An arginine on a loop of the target, a guanylate cyclase-related protein from Bacteroidota, stood out in a largely helical site rich in aromatic and aliphatic side chains. The starting design, a 72-residue minibinder with two helices, met that arginine with acidic residues near its C-terminus. Structures and outcomes alike were computed, so every verdict on binding is a prediction from a modeled interface, not a measurement.

Target sequence: MKGLVFTEFLNQVEEQFGLETLDKVLYSSNLNLKSGGVYTAVGTYPHSELIGLVQELSKEAKIPVPELLKSFGKYLFTVFEKNYGSLFLSIRTSLDLLEKVESYIHVEVQKLYPDAELPTLEKSRISENCLLMVYKSNRRLADFAEGLILGCAEYFGERLSIIKEDLSNGEGREVKFTISKI

Starting binder sequence: QEMTPEEREERRERRMRRKRNRPTILKEFDKWLEKLLEELIEENKKNGGKRSIEELKSEVAAAALINAFEDI

Structure prediction before any mutation:
């Protein structure tokens, strides 16, 4: 996970909850941050540090972890749009952007596993108004991914229906998103 | 429970460093995206140059969203 994600998370916590709350989270005796709470932009850090920070914030703010992850995902999309939005200029809809994301994942997985039979892009885009996305990872960041999708909808001024199905018996390792333009 | 003067100063220094570094981090990530775009442009040339610059930029946008929290 890139250091940018952590610096933006810490910035959001300070802005929304104040410095006292941020310090309680950062310096909690329940955490062992490999970074020491200091990050570089393109440095890679364990995703477990983000989860640990969110768990401590959940305790301090009395807000459930899923809600905090979703809120952070929405926030992080606004950071990307504000700072890197020139990359989006040719994209007209949320589903078009999200389809590009799915296409990028598919290509990168094929580079790593060239002999694998992978779904085609057409199977992911069901219709003009419906996209199917599968989050599959041991990182269990489906609520964060949902937040990014909602931030994307806000950017394009669209309403999306998101149906989330955990295909891993509540483990959060494989989550199907059915995303429909309303 | 009580924080020593040394601990208080270290936390203050870390906070100041974090705030100072945030604008630089946003710029360094932009440079990383520019490098990725250059790589896609070169790959496109090798494949006959059939993709537009706008299409390659949209792919970088997708990559930015994924590589923020996945190491692909």
């Amino acid at each position: 996970m890139k250091g940018l994600v952590f610096t933006e998370f810490l910035n959001q916590v300070e802005e929304q909850f104040g410095l006292e709350t941020l310090d309680k989270v950062l310096y909690s005796s329940n955490l062992n941050l490999k970074s020491g709470g200091v990050y570089t932009a393109v440095g890679t850090y364990p995703h477990s540090e983000l989860i640990g920070l969110v768990q401590e914030l959940s305790k301090e703010a009395k807000i459930p972890v899923p809600e905090l992850l979703k809120s952070f995902g929405k926030y992080l999309f606004t950071v990307f749009e504000k700072n890197y939005g020139s990359l989006f200029l040719s994209i007209r809809t949320s589903l078009d952007l999200l389809e590009k994301v799915e296409s990028y994942i598919h290509v990168e997985v094929q580079k790593l596993y060239p002999d694998a039979e992978l779904p085609t892009l057409e199977k992911s885009r069901i219709s003009e108004n419906c996209l199917l996305m599968v989050y599959k990872s041991n990182r269990r960041l489906a609520d964060f991914a949902e937040g990014l999708i909602l931030g994307c909808a806000e950017y394009f001024g669209e309403r999306l229906s998101i149906i989330k199905e955990d295909l891993s018996n509540g483990e959060g390792r494989e989550v199907k998103f059915t995303i429909s333009k309303i | 429970q009580e924080m020593t003067p040394e601990e208080r100063e270290e936390r203050r220094e870390r906070r100041m460093r974090r705030k100072r570094n945030r604008p630089t981090i946003l710029k360094e990530f932009d440079k990383w995206l520019e490098k990725l775009l250059e790589e896609l442009i070169e790959e496109n040339k090798k494949n006959g140059g059939k993709r537009s610059i706008e299409e390659l930029k949209s792919e970088v946008a997708a990559a930015a969203l994924i590589n923020a929290f996945e190491d692909i």

Each candidate carried substitutions in the template, meaning the best binder so far, and was compared with it.

The candidate with methionine in place of Phe29 and asparagine in place of Asp71 was predicted to bind more weakly than the template. In the first helix, Met29 kept target Tyr84 but lost the ring's contacts with target Leu4 and Phe80. Ending the second helix, neutral Asn71 gave up the salt bridge to target Arg139. Either loss could have mattered.

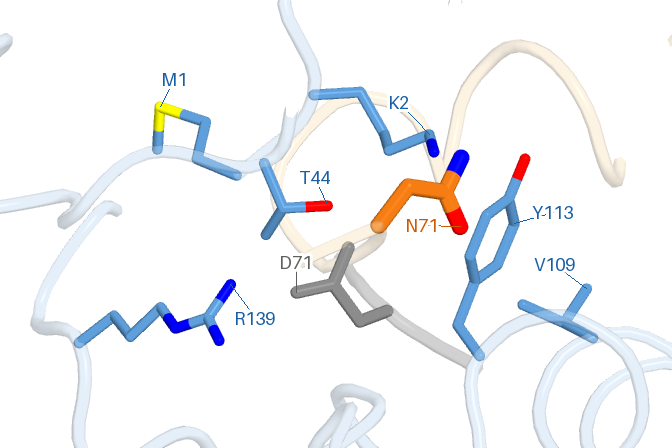
Asparagine in place of Asp71 near target Met1, Lys2, Tyr113 and Arg139, with the old side chain gray, the new one orange and target residues blue. Dashes in these pictures mark polar contacts in a single prediction; some don't hold up in repeat predictions, and the text doesn't count them.

With serine in place of Arg14 and phenylalanine in place of Arg18, the modeled complex was far less stable. In the first helix, Arg14 had hydrogen-bonded to the backbone of target Gly36, and Arg18 had paired with target Glu14. The candidate could not be placed reliably, perhaps because neither replacement offered the same reach and charge.

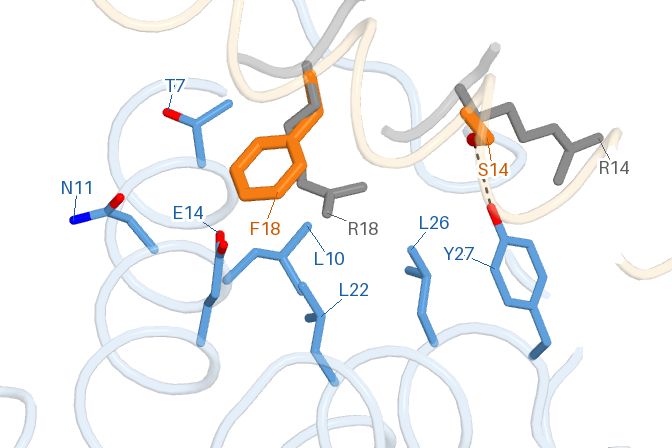
Serine in place of Arg14 and phenylalanine in place of Arg18, near target Leu10, Glu14 and Tyr27.

Valine in place of Arg15 with arginine in place of Lys57 was a predicted setback. Each kept its partner, target Leu19 for the first helix and target Leu87 for the second. Binder Arg17 and Glu28 lost their packing while Arg11 switched partners, leaving no clear cause.

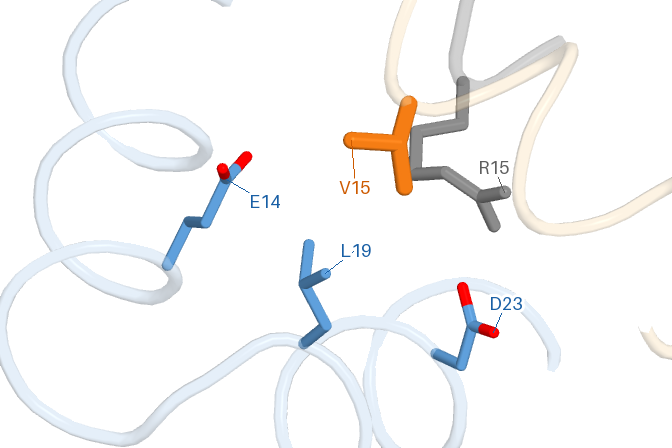
Valine in place of Arg15, near target Glu14, Leu19 and Asp23.

Phenylalanine in place of Asn67 and alanine in place of Ile72 improved predicted affinity. Phe67, in the second helix, lost a hydrogen bond to target Tyr104 and found no steady partner. Terminal Ala72 left target Glu108 and only grazed the surface around target Arg139. These contacts did not explain the gain, although binder Leu33, Lys35 and Leu36 found new packing. This candidate became the template.

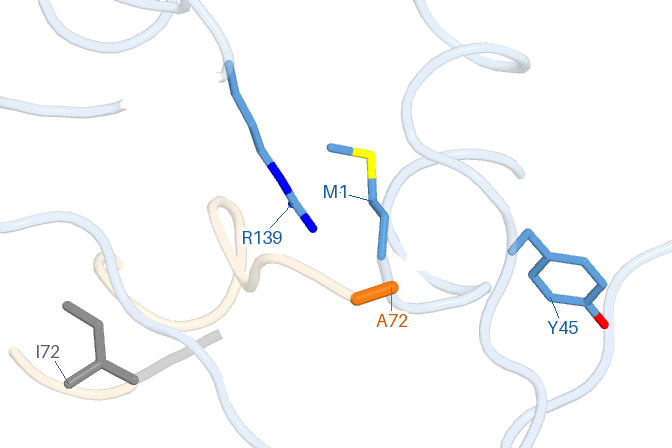
Alanine in place of Ile72, near target Met1, Tyr45 and Arg139, with the old binder laid onto the new pose.

The candidate with tyrosine in place of Val60 and tryptophan in place of Phe69 was predicted to be a much weaker binder. Both sat in the second helix. Tyr60 still met target Leu87, and Trp69 kept target Ala145 and Leu148 while trading Pro119 for Phe144. The larger rings may have displaced the binder, whose Leu26 lost its backbone hydrogen bond to target Tyr84.

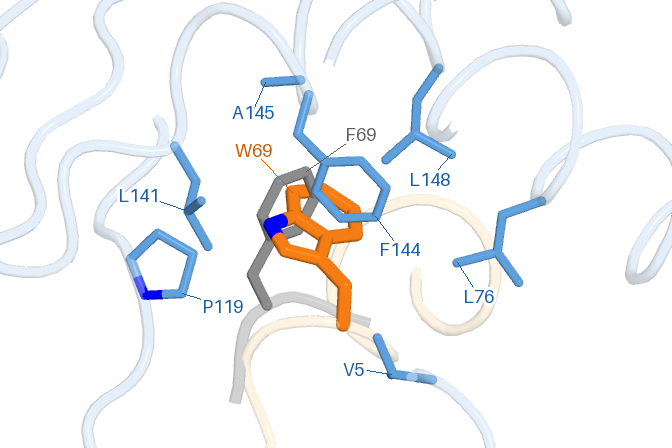
Tryptophan in place of Phe69, near target Pro119, Phe144, Ala145 and Leu148.

Following asparagine in place of Arg22, glutamate in place of Leu33, tryptophan in place of Ala64 and aspartate in place of Phe69, the computed complex was far less stable. No dependable arrangement emerged. Arg22 had paired with target Glu8, and Ala64 had fitted against target Phe80. Leu33 and Phe69 had covered hydrophobic patches around target Leu87 and Leu148, where burying an acid would probably be costly.

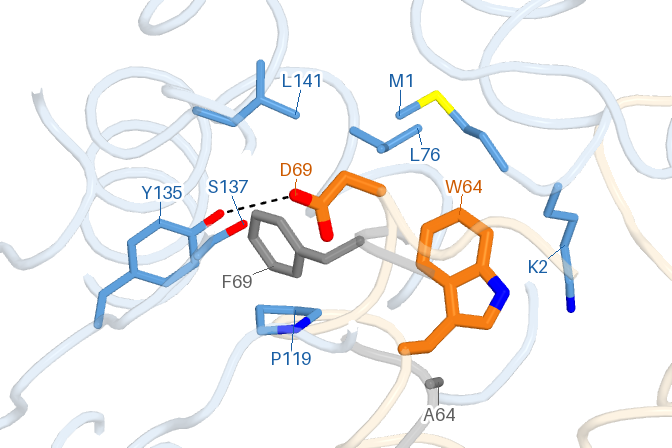
Tryptophan in place of Ala64 and aspartate in place of Phe69, near target Leu76, Pro119, Tyr135 and Leu141.

Leucines in place of Arg18, Lys57 and Ser58, with glutamine in place of Leu40, were a large predicted setback. The binder's position became uncertain. Arg18's salt bridge to target Glu14 was again removed, and a polar group replaced the leucine against target Ile105. In the second helix, Lys57 and Ser58 had rested on target Leu87 and Ile91. No single substitution could be blamed.

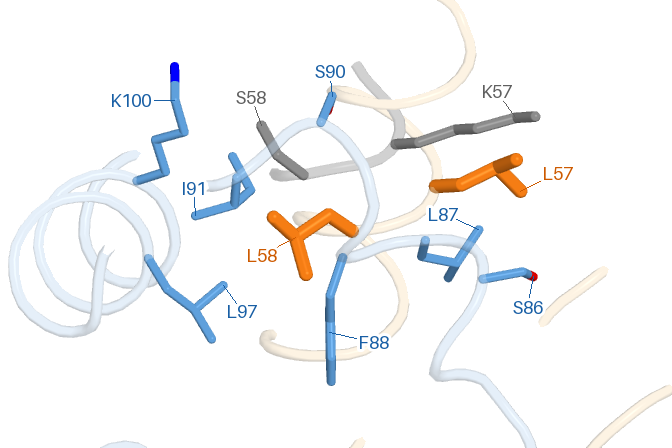
Leucines in place of Lys57 and Ser58, near target Leu87, Ile91 and Lys100.

Methionine in place of Leu26 and lysine in place of Glu55 sharply lowered predicted affinity. In the first helix, Met26 reached target Leu4 but lost the backbone hydrogen bond to target Tyr84. Glu55 had made no steady contact, whereas Lys55 brought a positive charge near target Lys100, a plausible source of repulsion.

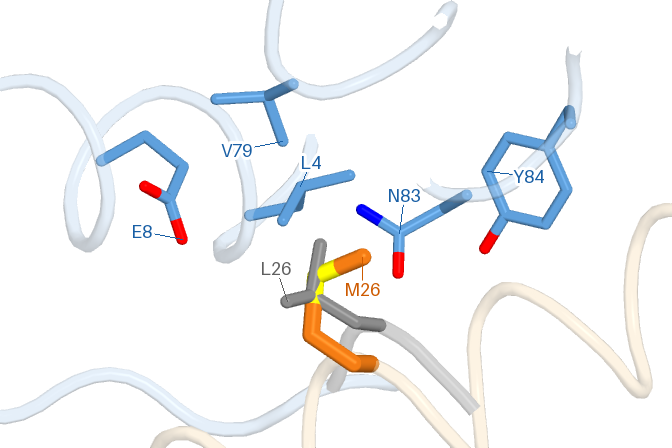
Methionine in place of Leu26, near target Leu4, Asn83 and Tyr84.

The candidate with glutamine in place of Arg22, valine in place of Trp32, aspartate in place of Glu70 and asparagine in place of Asp71 was predicted to bind far more weakly. Gln22 and Asn71 forfeited salt bridges to target Glu8 and Arg139, while Asp70 turned to target His106. Val32 touched target Leu112 but no longer Val109 or Tyr113. Lost charge pairing and reduced bulk may both have contributed.

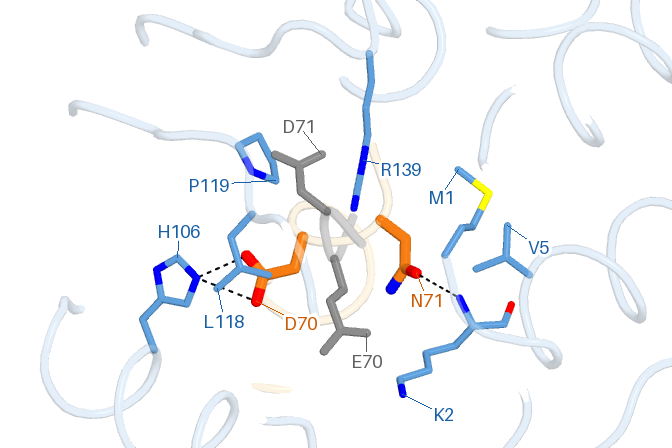
Aspartate in place of Glu70 and asparagine in place of Asp71, near target Lys2, His106 and Arg139, with the old binder laid onto the new pose.

With methionine in place of Leu36, valine in place of Glu39, proline in place of Glu70 and arginine in place of Asp71, the modeled complex was less stable. In the first helix, Met36 shifted to target Val109, and Val39 removed a like charge beside target Glu108. Pro70 and Arg71 found hydrophobic partners but both lost target Arg139, which may have outweighed that relief.

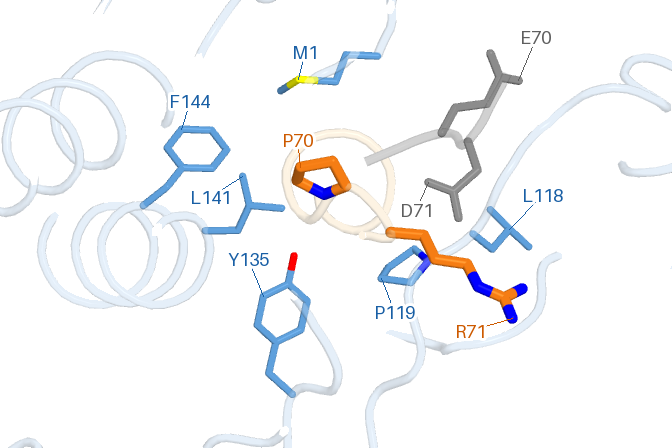
Proline in place of Glu70 and arginine in place of Asp71, near target Pro119, Tyr135 and Phe144, with the old binder laid onto the new pose.

Alanines in place of Ile25, Ser58 and Glu70, with phenylalanine in place of Trp32, were a predicted setback. Phe32 kept the tryptophan's partners and added target Leu112, and Ala58 gained a backbone hydrogen bond to target Leu87. However, Ala25 no longer reached target Thr7 or Thr40, and Ala70 lost the backbone hydrogen bond to target Arg139, making these the likelier liabilities.

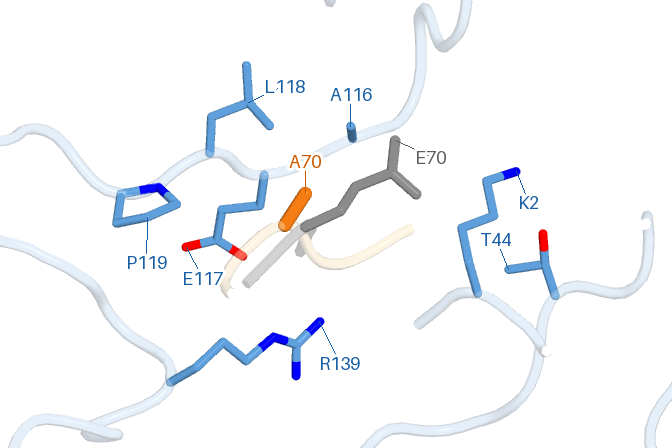
Alanine in place of Glu70, near target Lys2, Ala116, Leu118 and Arg139.

Threonine in place of Asp30 and alanine in place of Arg51 lowered predicted affinity. Thr30 still lay against target Tyr84, though branched threonine generally suits a helix poorly. In the binder's connecting loop, Ala51 could not replace the arginine's hydrogen bond to target Tyr104, another possible cost.

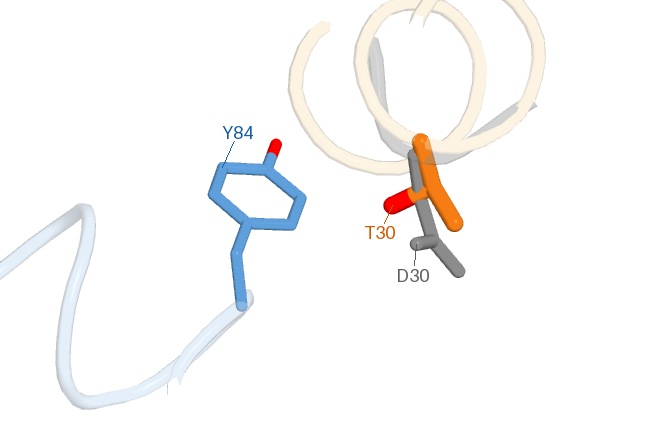
Threonine in place of Asp30, beside target Tyr84.

The candidate with histidines in place of Glu43 and Glu54 was predicted to bind about as well as the template. Late in the first helix, His43 removed a like charge near target Glu108 and rested on target Tyr104. His54 preserved the backbone hydrogen bond to target Ser90, which needs no particular side chain. The template stayed unchanged.

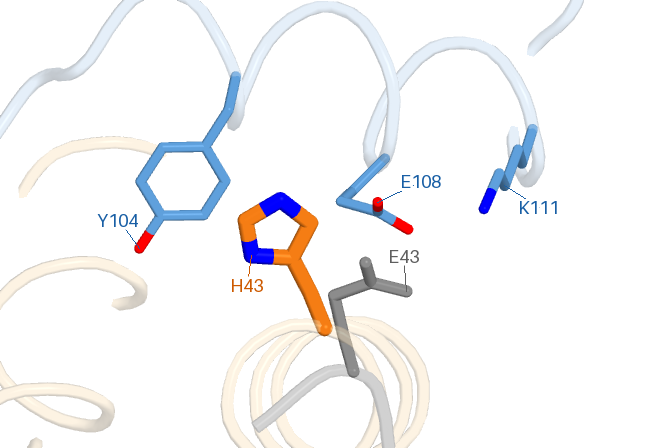
Histidine in place of Glu43, near target Tyr104, Glu108 and Lys111.

Following phenylalanine in place of Arg11, valine in place of Ala63, alanine in place of Ile66 and glutamine in place of Asp71, the computed complex was more stable. Early in the first helix, Phe11 spread beyond target Tyr27 onto target Leu26, a surface suited to a ring. Val63 had no steady partner, and Ala66 moved to target Ile105.

Gln71 exchanged the salt bridge to target Arg139 for hydrogen bonds involving its own backbone and that of target Lys2, and escaped the like charge of target Glu117. Asn71 had made similar bonds in a losing candidate, so they alone could not account for the gain. All four substitutions entered the template.

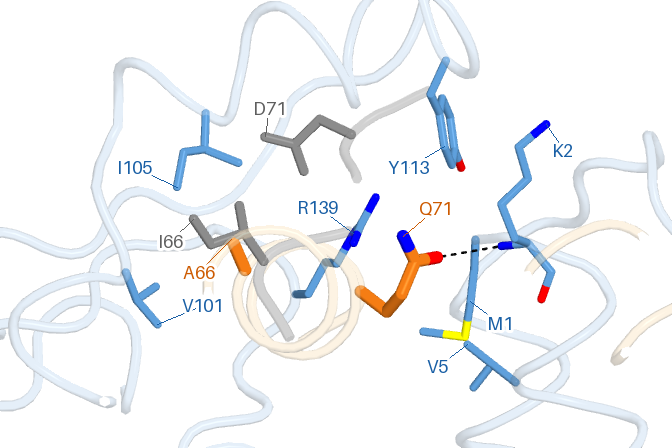
Alanine in place of Ile66 and glutamine in place of Asp71, near target Lys2, Ile105 and Arg139, with the old binder laid onto the new pose.

Glycine in place of Asp30 with phenylalanine in place of Trp32 was a predicted improvement. Gly30 only brushed target Tyr84, Phe32 kept target Leu112, and binder Arg22 regained target Thr7. Such small shifts left the gain unexplained, and Phe32 had also appeared in a losing combination. Both substitutions were carried forward.

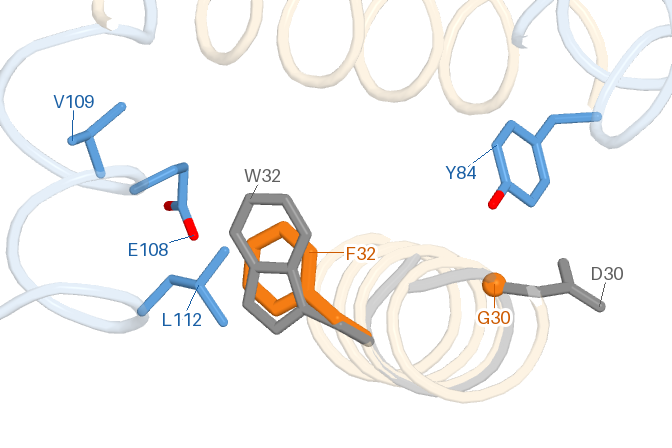
Glycine in place of Asp30 and phenylalanine in place of Trp32, near target Tyr84, Val109 and Leu112.

Valine in place of Met3, tyrosine in place of Phe29, lysine in place of Phe67 and tryptophan in place of Glu70 lowered predicted affinity. Near the N-terminus, Val3 lost target Tyr27, while Tyr29 lost target Leu112. Phe67 had by then settled against target Lys2, Phe80 and Tyr113, which Lys67 abandoned for target Tyr104. Trp70 reached a hydrophobic pocket around target Met133 and Leu148 but lost the backbone hydrogen bond to target Arg139. The new packing apparently did not repay these losses.

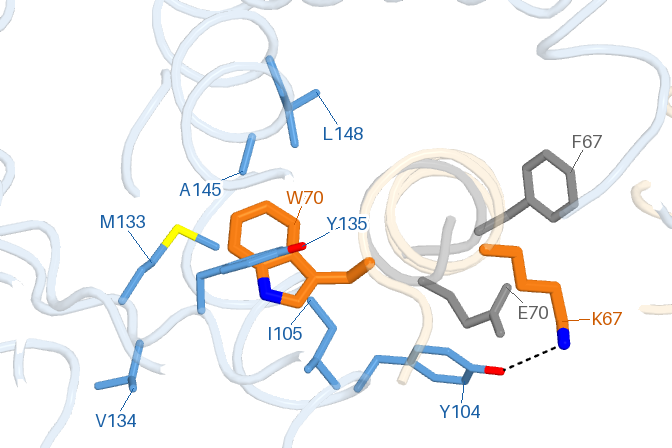
Lysine in place of Phe67 and tryptophan in place of Glu70, near target Tyr104, Met133, Tyr135 and Leu148.

The best design, predicted to bind far better than the start, carried Phe11, Gly30, Phe32, Val63, Ala66, Phe67, Gln71 and Ala72.

Final binder sequence: QEMTPEEREEFRERRMRRKRNRPTILKEFGKFLEKLLEELIEENKKNGGKRSIEELKSEVAAVALAFAFEQA

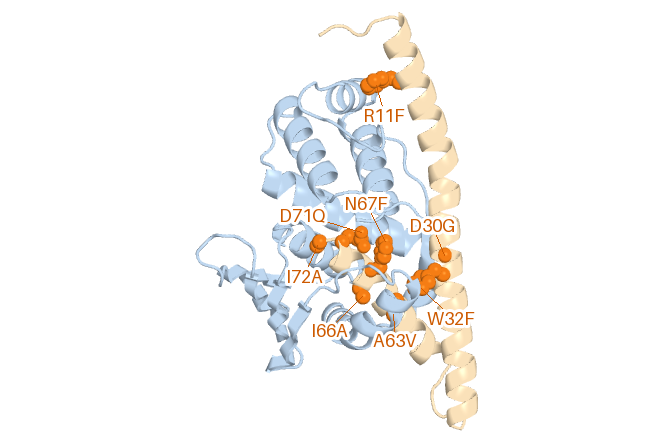
The final complex, with the target pale blue, the binder pale orange and side chains that differ from the start as orange spheres.

Since substitutions always came in groups, the preferences at individual positions remain inferences. The predictions favored a hydrophobic core: binder Phe69 in the pocket lined by target Leu98, Leu121, Met133 and Leu148, Phe29 and Phe67 against target Phe80, and aliphatic Ile25, Leu33 and Leu65 alongside. Along the first helix, they favored a ring at position 11 against target Tyr27, followed by long basic side chains, with Arg14 and Arg18 reaching the backbone of target Gly36 and Gly37, and Lys19 and Arg22 pairing with target Glu14 and Glu8. At target Arg139, the best design used the backbones of Glu70 and Gln71 and had no salt bridge.

The predictions disfavored combinations that removed Arg18 or Arg22, put acids or oversized rings on the hydrophobic face, placed lysine beside target Lys100, or broke the backbone hydrogen bonds to target Tyr84 and Arg139.